# Side-chain changes in an antibody against a Cesiribacter DUF5689 protein

The antibody covered a patch of the DUF5689 domain-containing protein from Cesiribacter andamanensis, made up of a loop with acidic and hydrophobic side chains, the neighbouring strands and a helix aspartate.

Target sequence: MRLLYILLLFVGLACEENAMELPPLQATGQLQPLEASYFMYGTHVLNGENGELLYALQSTSLNLDTYIGKSVRISGTRISGYPVEGGPVYLEVTQVEMLNR

Starting Fv: VH: QVQLKQSGPGLVQPSQSLSITCTVSGFSLDYYGVHWVRQSPGKGLEWLGVIYRAGQIDYNTPFTSRLSINKDNSKSQVFFKMNSLQSNDTAIYYCARFRFTKLRTEAYWGQGTLVTVSA VL: DILLTQSPVILSVSPGERVSFSCRASQSIDGNLHWYQQRTNGSPRLLIKYANQLMDGIPSRFSGSGSGTDFTLSINSVESEDIADYYCQQVLGFPFTFGAGTKLELK

The predicted pose of the binder on its target:
């Protein structure tokens, strides 16, 4: 009885914590270095098919330089406090999948 | 590793054109733009413009009528041409690769090309 | 264009002294200021990024401070290798602009 109650409380708390986090965002595009520009956050960008700026990127777990110029699907989480005026949504990238393009 | 190496003549007659080639290595012009900066006794360091990875160009306003920047990605070369030189255009001309964010700040400069415009 | 005014034009000091270089912007640039060192016959070398962050490989005797319009580069104990010209650069936007420089020399 007490072990089951503790387990149910832990499951409830874990579900609430997951529900309060933003889901991982997935996006596709070309991963490129961030050129000198009008916003000051990130290291790389994701560009859409027409070259449009989709996201500013960083990663604490991956070396994004290895994906420069590649068509990719990224998974990441939004970094809070962004966008600031003039810049894009800012992502912490946790996965990169190379596409056949 | 990342290097920008410059060529071009150092002595130019008044009203003639200046041409400098910046040859890059350790990175691709498909992914990185190249900036141009000159350093003169009269005005110090002046940013002249940039050619972006996609080939678009921003010029500093005073130079838009006489400055032309082009590139050939397959040769890893950026071409700088400035027309109608006068004596106050005497300067060291640099090509550079800049990335300016707090997380990634990089400034790689070429060795410079001294250009003297005779009086 | 954002004007950067550096002062003084020349700093003459003895080895081991502390020196400070001033850069003042004509409008607020927040922290968007870089400091460069340029030795005789050399290209500019980035020392300090974003007002106060040391670049990798730069000695800890260099430091930067300031925000808005008033910025300071400091060397807390000058060494002979520090003889150079020092420039500030604003990177808030195009055109990038530079100060006229401060020459550091030894007495």
């Amino acid at each position: 009885m007490r072990l089951l109650y503790i387990l149910l409380l832990f499951v409830g708390l874990a579900c609430e914590e997951n529900a309060m986090e933003l889901p991982p965002l997935q996006a596709t595009g070309q991963l490129q270095p961030l050129e000198a520009s009008y916003f000051m956050y990130g290291t790389h960008v994701l560009n859409g098919e027409n070259g449009e700026l989709l996201y500013a990127l960083q990663s604490t777990s991956l070396n994004l330089d290895t994906y420069i110029g590649k068509s990719v699907r990224i998974s990441g989480t939004r970094i809070s406090g962004y966008p600031v005026e003039g810049g894009p949504v800012y992502l912490e990238v946790t996965q990169v999948e190379m596409l056949n393009r | 590793q990342v290097q920008l190496k410059q060529s071009g003549p150092g002595l130019v007659q008044p009203s003639q054109s200046l041409s400098i080639t910046c040859t890059v290595s350790g990175f691709s012009l498909d992914y990185y733009g190249v900036h141009w900066v000159r350093q003169s006794p009269g005005k110090g360091l002046e940013w002249l413009g940039v050619i972006y990875r996609a080939g678009q160009i921003d010029y500093n306003t005073p130079f838009t009528s006489r400055l032309s920047i082009n590139k050939d990605n397959s040769k890893s070369q950026v071409f700088f041409k400035m027309n109608s030189l006068q004596s106050n255009d005497t300067a060291i001309y640099y090509c550079a690769r800049f990335r300016f964010t707090k997380l990634r700040t990089e400034a790689y400069w070429g060795q410079g090309t001294l250009v003297t415009v005779s009086a | 264009d954002i004007l950067l005014t550096q002062s003084p034009v020349i700093l003459s000091v003895s080895p081991g002294e502390r020196v400070s270089f001033s850069c003042r912007a004509s409008q607020s640039i927040d922290g968007n200021l870089h400091w460069y060192q340029q030795r005789t016959n050399g290209s500019p070398r980035l020392l300090i990024k974003y007002a106060n962050q040391l670049m990798d490989g730069i000695p800890s005797r260099f430091s930067g401070s300031g925000s808005g319009t008033d910025f300071t580069l400091s060397i807390n104990s000058v060494e002979s290798e520090d003889i150079a010209d020092y420039y500030c650069q604003q990177v808030l936007g195009f055109p990038f602009t530079f100060g006229a420089g401060t020459k550091l020399e030894l007495k």

All structures and outcomes here were predicted by a structural model and have not been verified by measurement. Numbering is sequential along each chain, and antibody residues are marked heavy or light.

## Variant 1: heavy position 104

The change was R to S at heavy position 104, in CDR-H3. The arginine had rested against target T43 and formed a salt bridge with target D65. Compared with the parent sequence, the variant showed a large loss of predicted affinity and was dropped.

The model could not place it reliably. Serine probably lacked both the reach and the charge to hold the aspartate.

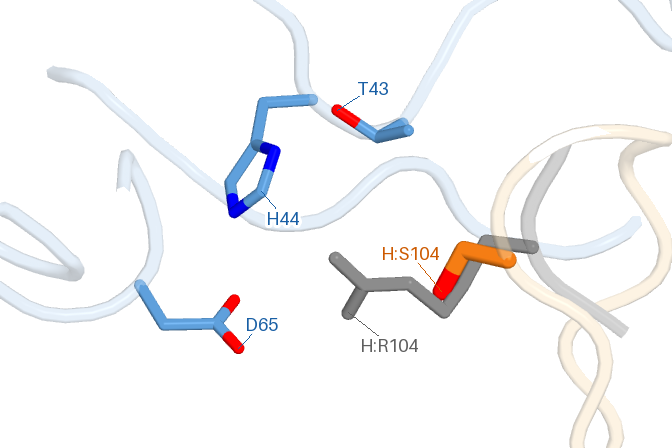
Heavy R (gray) to S (orange) at position 104, with target T43, H44 and D65 in blue. In every panel, a dashed line is a polar contact in that particular model; the text counts only contacts that most of the models share.

## Variant 2: heavy position 31

The change was Y to H at heavy position 31, in CDR-H1, where tyrosine had touched target P33, I68 and G69. This was predicted to be a better binder and became the parent sequence.

Histidine kept target P33 and I68, gave up G69, and both touched and hydrogen bonded to Q32. A smaller, polar ring seemed to suit the glutamine's amide.

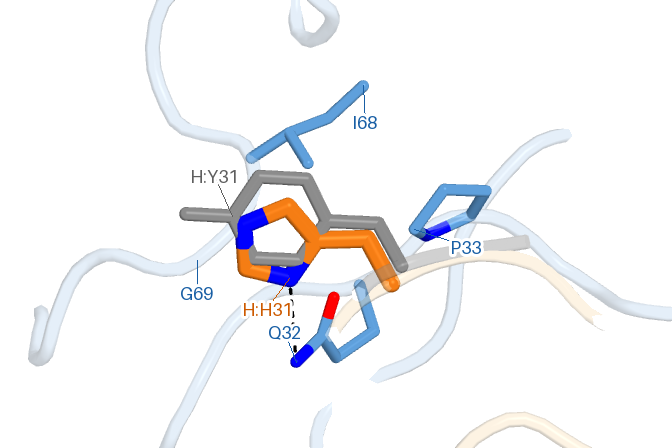
Heavy Y to H at position 31, with target Q32, P33, I68 and G69.

## Variant 3: heavy positions 98 and 103

This variant combined F to T at heavy position 98 with L to I at heavy position 103, both in CDR-H3. The phenylalanine had grazed target A36, and the leucine had lain against target T43 and Q58. With both put in, predicted affinity fell sharply, so neither was kept.

No reliable binding arrangement emerged. Losing the ring or moving the branch point may have disturbed the loop, but the effects could not be separated.

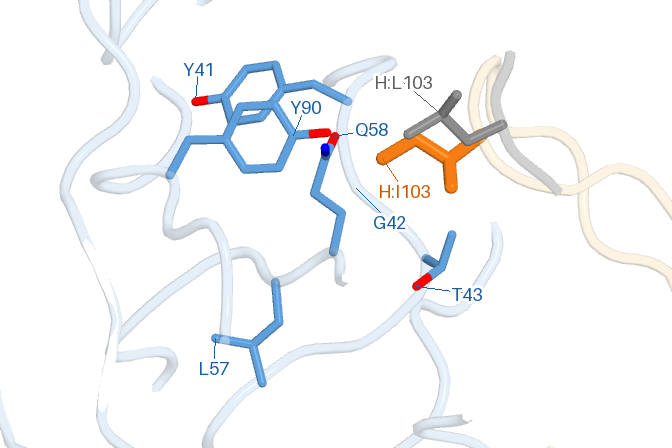
Heavy L to I at position 103, overlaid on the parent's pose, with target Y41, G42, T43, L57, Q58 and Y90.

## Variant 4: light position 94

The change was F to L at light position 94, in CDR-L3, where the ring had only brushed target A36. The variant was expected to bind about as before, and the parent sequence stayed.

Leucine made no consistent contact, and heavy R99 lost a contact with target P33. Apparently neither mattered much.

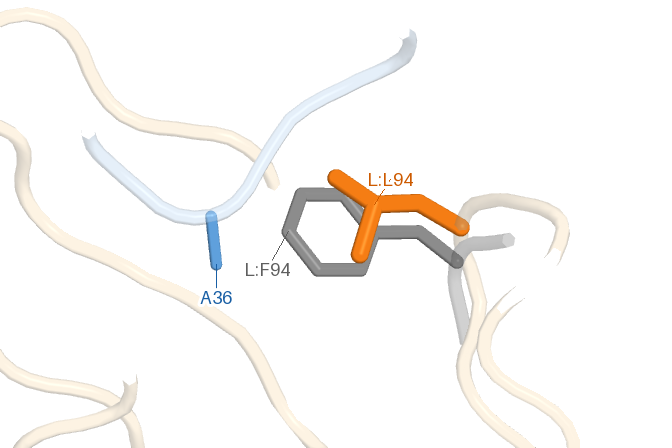
Light F to L at position 94, with target A36.

## Variant 5: heavy position 101

The change was T to S at heavy position 101, in CDR-H3. Threonine had touched target L34 and hydrogen bonded to the target G42 backbone. Per the model, serine probably enhanced recognition, and it was carried forward.

It kept the hydrogen bond but sat against target M40, while light F96 gained contact with target A36. Removing the methyl group may have let the loops fit together more closely.

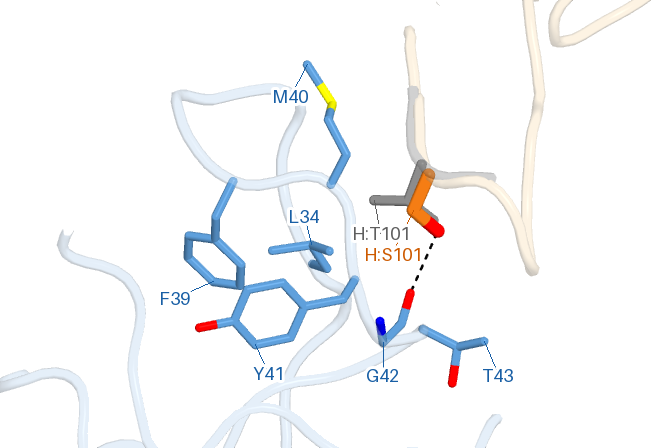
Heavy T to S at position 101, with target L34 and F39 through T43.

## Variant 6: heavy position 53

The change was R to N at heavy position 53, in CDR-H2. Arginine had held target E35 through packing, a salt bridge and a backbone hydrogen bond. It had also touched target Q32 and hydrogen bonded to target N47 and the P33 backbone. The modelled interaction lost strength, so arginine stayed.

Asparagine still hydrogen bonded to target E35 but lost the salt bridge and the other partners. Heavy H31 also lost its bond to target Q32. New contacts with target G69 and L34 elsewhere apparently could not replace a long, charged side chain.

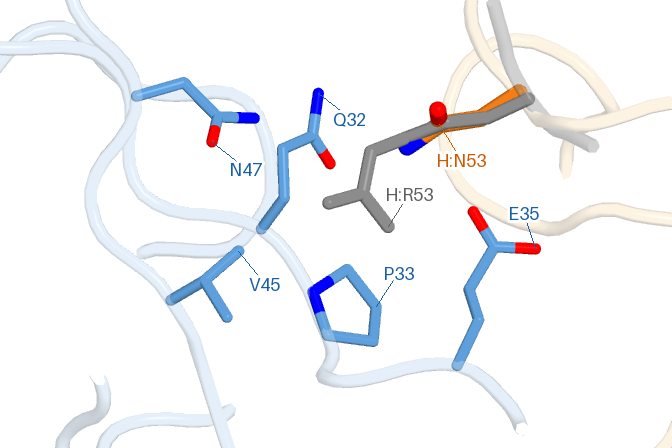
Heavy R to N at position 53, with target Q32, P33, E35, V45 and N47.

## Variant 7: heavy position 101

The change was S to V at heavy position 101, where serine had touched target M40 and bonded to the G42 backbone. Against the parent sequence, this showed a large drop in computed affinity and was discarded.

Valine leaned on target L34 and had no hydroxyl to offer G42, a likely cause of the drop. Hydrogen bonds from heavy K102 to target M40 and heavy R53 to target N47 also disappeared.

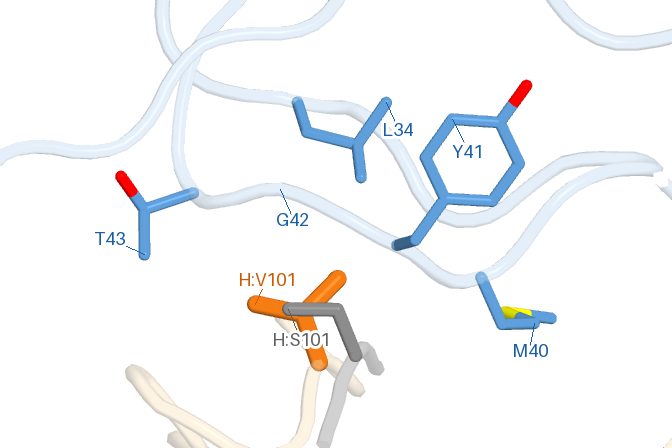
Heavy S to V at position 101, with target L34 and M40 through T43.

## Variant 8: heavy position 100

The change was F to R at heavy position 100, in CDR-H3, where the ring had rested on target A36. The prediction was a far worse binder, and phenylalanine stayed.

Arginine touched target A36 and M40 and bonded to the S37 backbone. Although other hydrogen bonds formed too, heavy S101 and K102 lost their hold on target M40, heavy R53 lost target N47, and heavy E106 approached the like-charged target D65. The new contacts probably came at the expense of the overall fit.

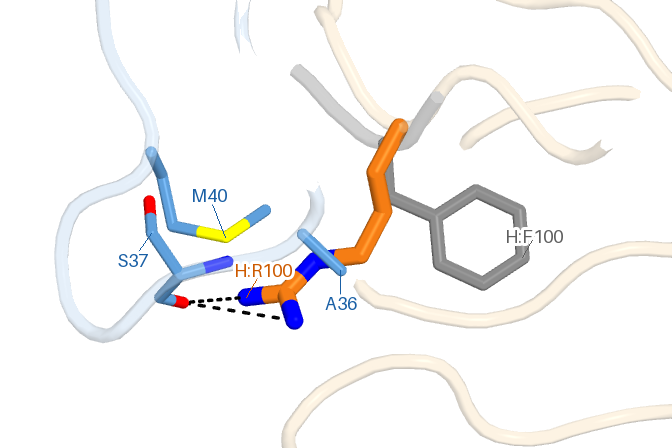
Heavy F to R at position 100, with target A36, S37 and M40.

## Variant 9: heavy positions 98 and 100

This variant paired F to Y at heavy position 98 with F to I at heavy position 100. The former ring had grazed target A36, and the latter had packed against it. With these in place, predicted affinity fell, and both were dropped.

Tyrosine made no stable contact, and isoleucine only brushed target A36 and M40. Looser packing was a plausible cause, though neither change was tested alone.

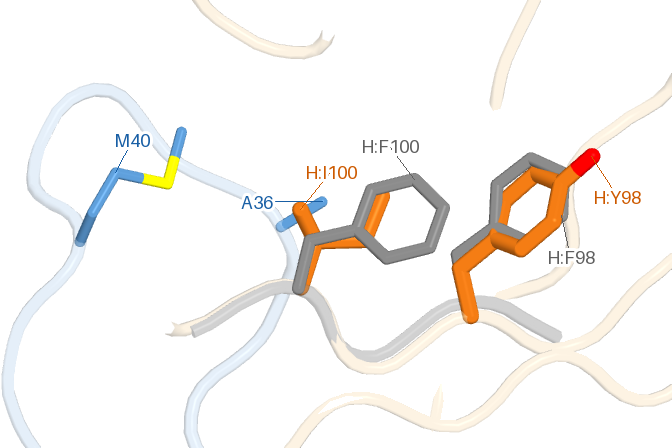
Heavy F to Y at position 98 and F to I at position 100, with target A36 and M40.

## Variant 10: heavy position 103

The change was L to Q at heavy position 103, where leucine had touched target T43 and Q58. The antibody was now expected to bind more readily, and glutamine joined the parent sequence.

It lay against target Y41 and hydrogen bonded to target Y90 and the G42 backbone. Its amide probably satisfied polar groups that leucine could not.

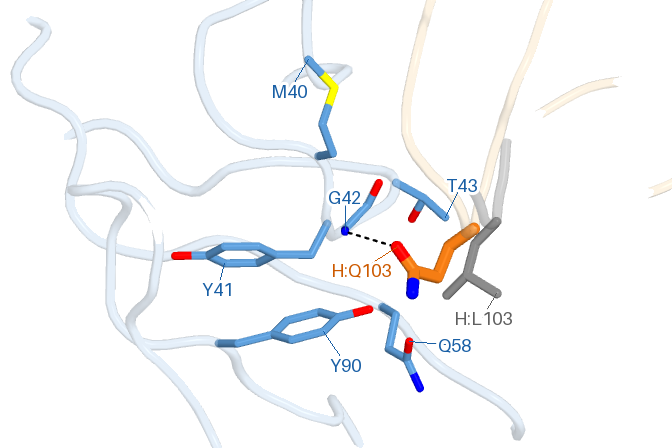
Heavy L to Q at position 103, with target M40 through T43, Q58 and Y90.

## Variant 11: heavy position 52 and light position 50

The changes were Y to R at heavy position 52, in CDR-H2, and Y to F at light position 50, in CDR-L2. The tyrosines had touched target E35 and M40, respectively. According to the model, the pair probably improved recognition, and both were kept.

Arginine only grazed target E35, while phenylalanine stayed on target M40. Positive charge near the glutamate or a less polar ring beside the methionine might have helped, but the contacts did not explain the gain or single out either change.

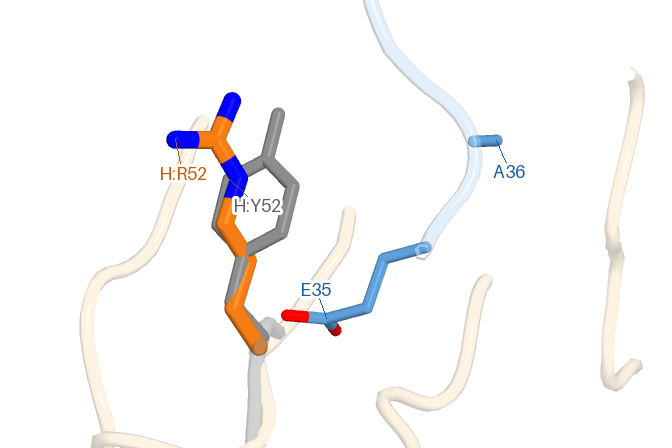
Heavy Y to R at position 52, with target E35 and A36.

## Variant 12: light position 92

The change was L to Y at light position 92, in CDR-L3, where leucine had skimmed target Y38 and M40. The modelled interaction kept about the same strength, and leucine stayed.

Tyrosine just reached target M40. Heavy R52 gained a bond to the target A36 backbone and light F94 met target S37, apparently with little net benefit.

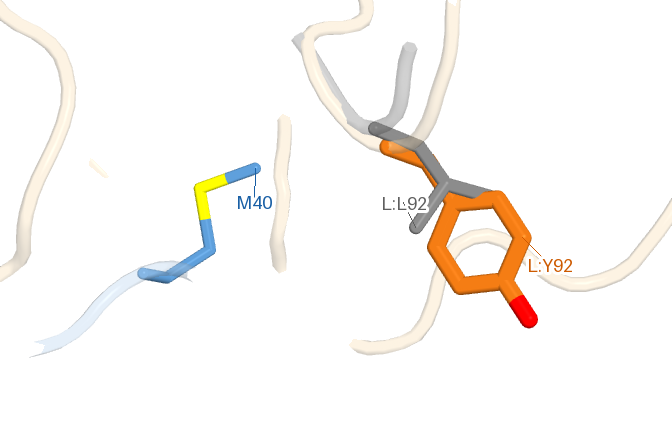
Light L to Y at position 92, with target M40.

## Variant 13: heavy position 52

The change was R to K at heavy position 52, where arginine had grazed target E35. Compared with the parent sequence, predicted affinity was essentially unchanged, so arginine remained.

Lysine made fuller contact with target E35. The two positive side chains seemed interchangeable here.

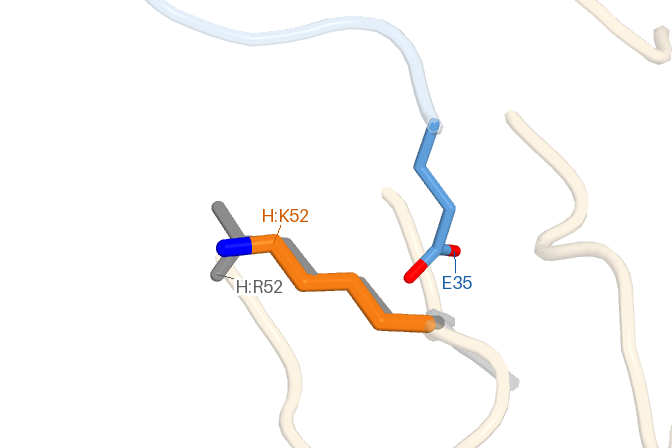
Heavy R to K at position 52, with target E35.

## Variant 14: light position 92

The change was L to I at light position 92, where leucine had lightly touched target Y38 and M40. It was predicted to be roughly neutral and was not adopted.

Isoleucine made the same faint contacts, suggesting a tolerant position at the rim.

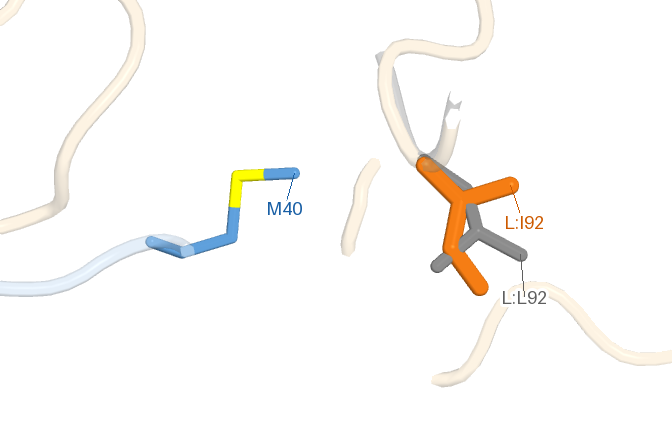
Light L to I at position 92, with target M40.

## Variant 15: heavy position 101

The change was S to N at heavy position 101. Serine had touched target M40 and Y41 and bonded to the G42 backbone. With asparagine in, predicted affinity fell steeply, so serine stayed.

Asparagine touched target L34 instead and lost the hydrogen bond, although heavy K102 and Q103 gained some packing. Polarity alone seemed insufficient, probably because the amide was too large to sit where the hydroxyl had.

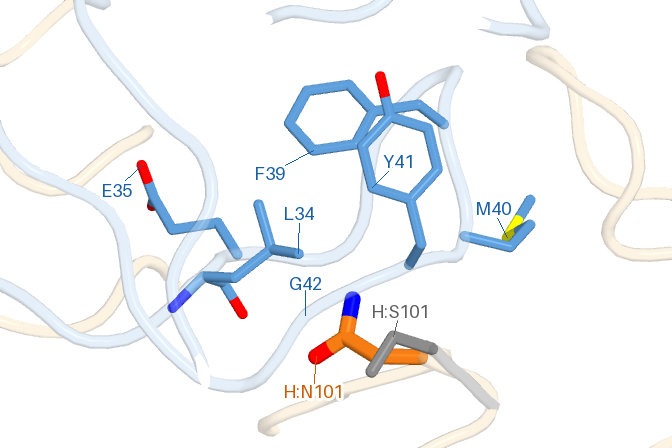
Heavy S to N at position 101, with target L34, E35 and F39 through G42.

## What the predictions favored

Variant 11 was the best overall and was predicted to bind far better than the start. It carried heavy H31, R52, S101 and Q103, plus light F50.

Final Fv: VH: QVQLKQSGPGLVQPSQSLSITCTVSGFSLDHYGVHWVRQSPGKGLEWLGVIRRAGQIDYNTPFTSRLSINKDNSKSQVFFKMNSLQSNDTAIYYCARFRFSKQRTEAYWGQGTLVTVSA VL: DILLTQSPVILSVSPGERVSFSCRASQSIDGNLHWYQQRTNGSPRLLIKFANQLMDGIPSRFSGSGSGTDFTLSINSVESEDIADYYCQQVLGFPFTFGAGTKLELK

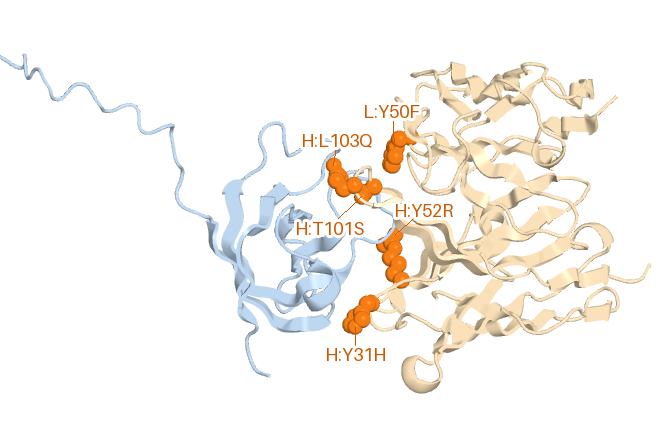
The final complex, with the target pale blue, the antibody pale orange and the changed side chains as orange spheres.

The heavy chain carried most of the interface. The predictions favored arginines at heavy positions 53 and 104, paired with target E35 and D65. They also favored well-placed hydrogen bonds: histidine at heavy 31 for target Q32, a small hydroxyl at heavy 101 for target G42, and glutamine at heavy 103 for target G42 and Y90. Aromatic rings at heavy 100 and light 50 covered target A36 and M40.

Heavy 52 accepted either arginine or lysine, and light 92 and 94 tolerated the changes tried. The things to avoid, by these predictions, were short neutral replacements for the salt-bridging arginines, side chains larger than serine at heavy 101, and arginine at heavy 100. Replacing heavy F98 also looked risky, though it was only tried alongside other changes.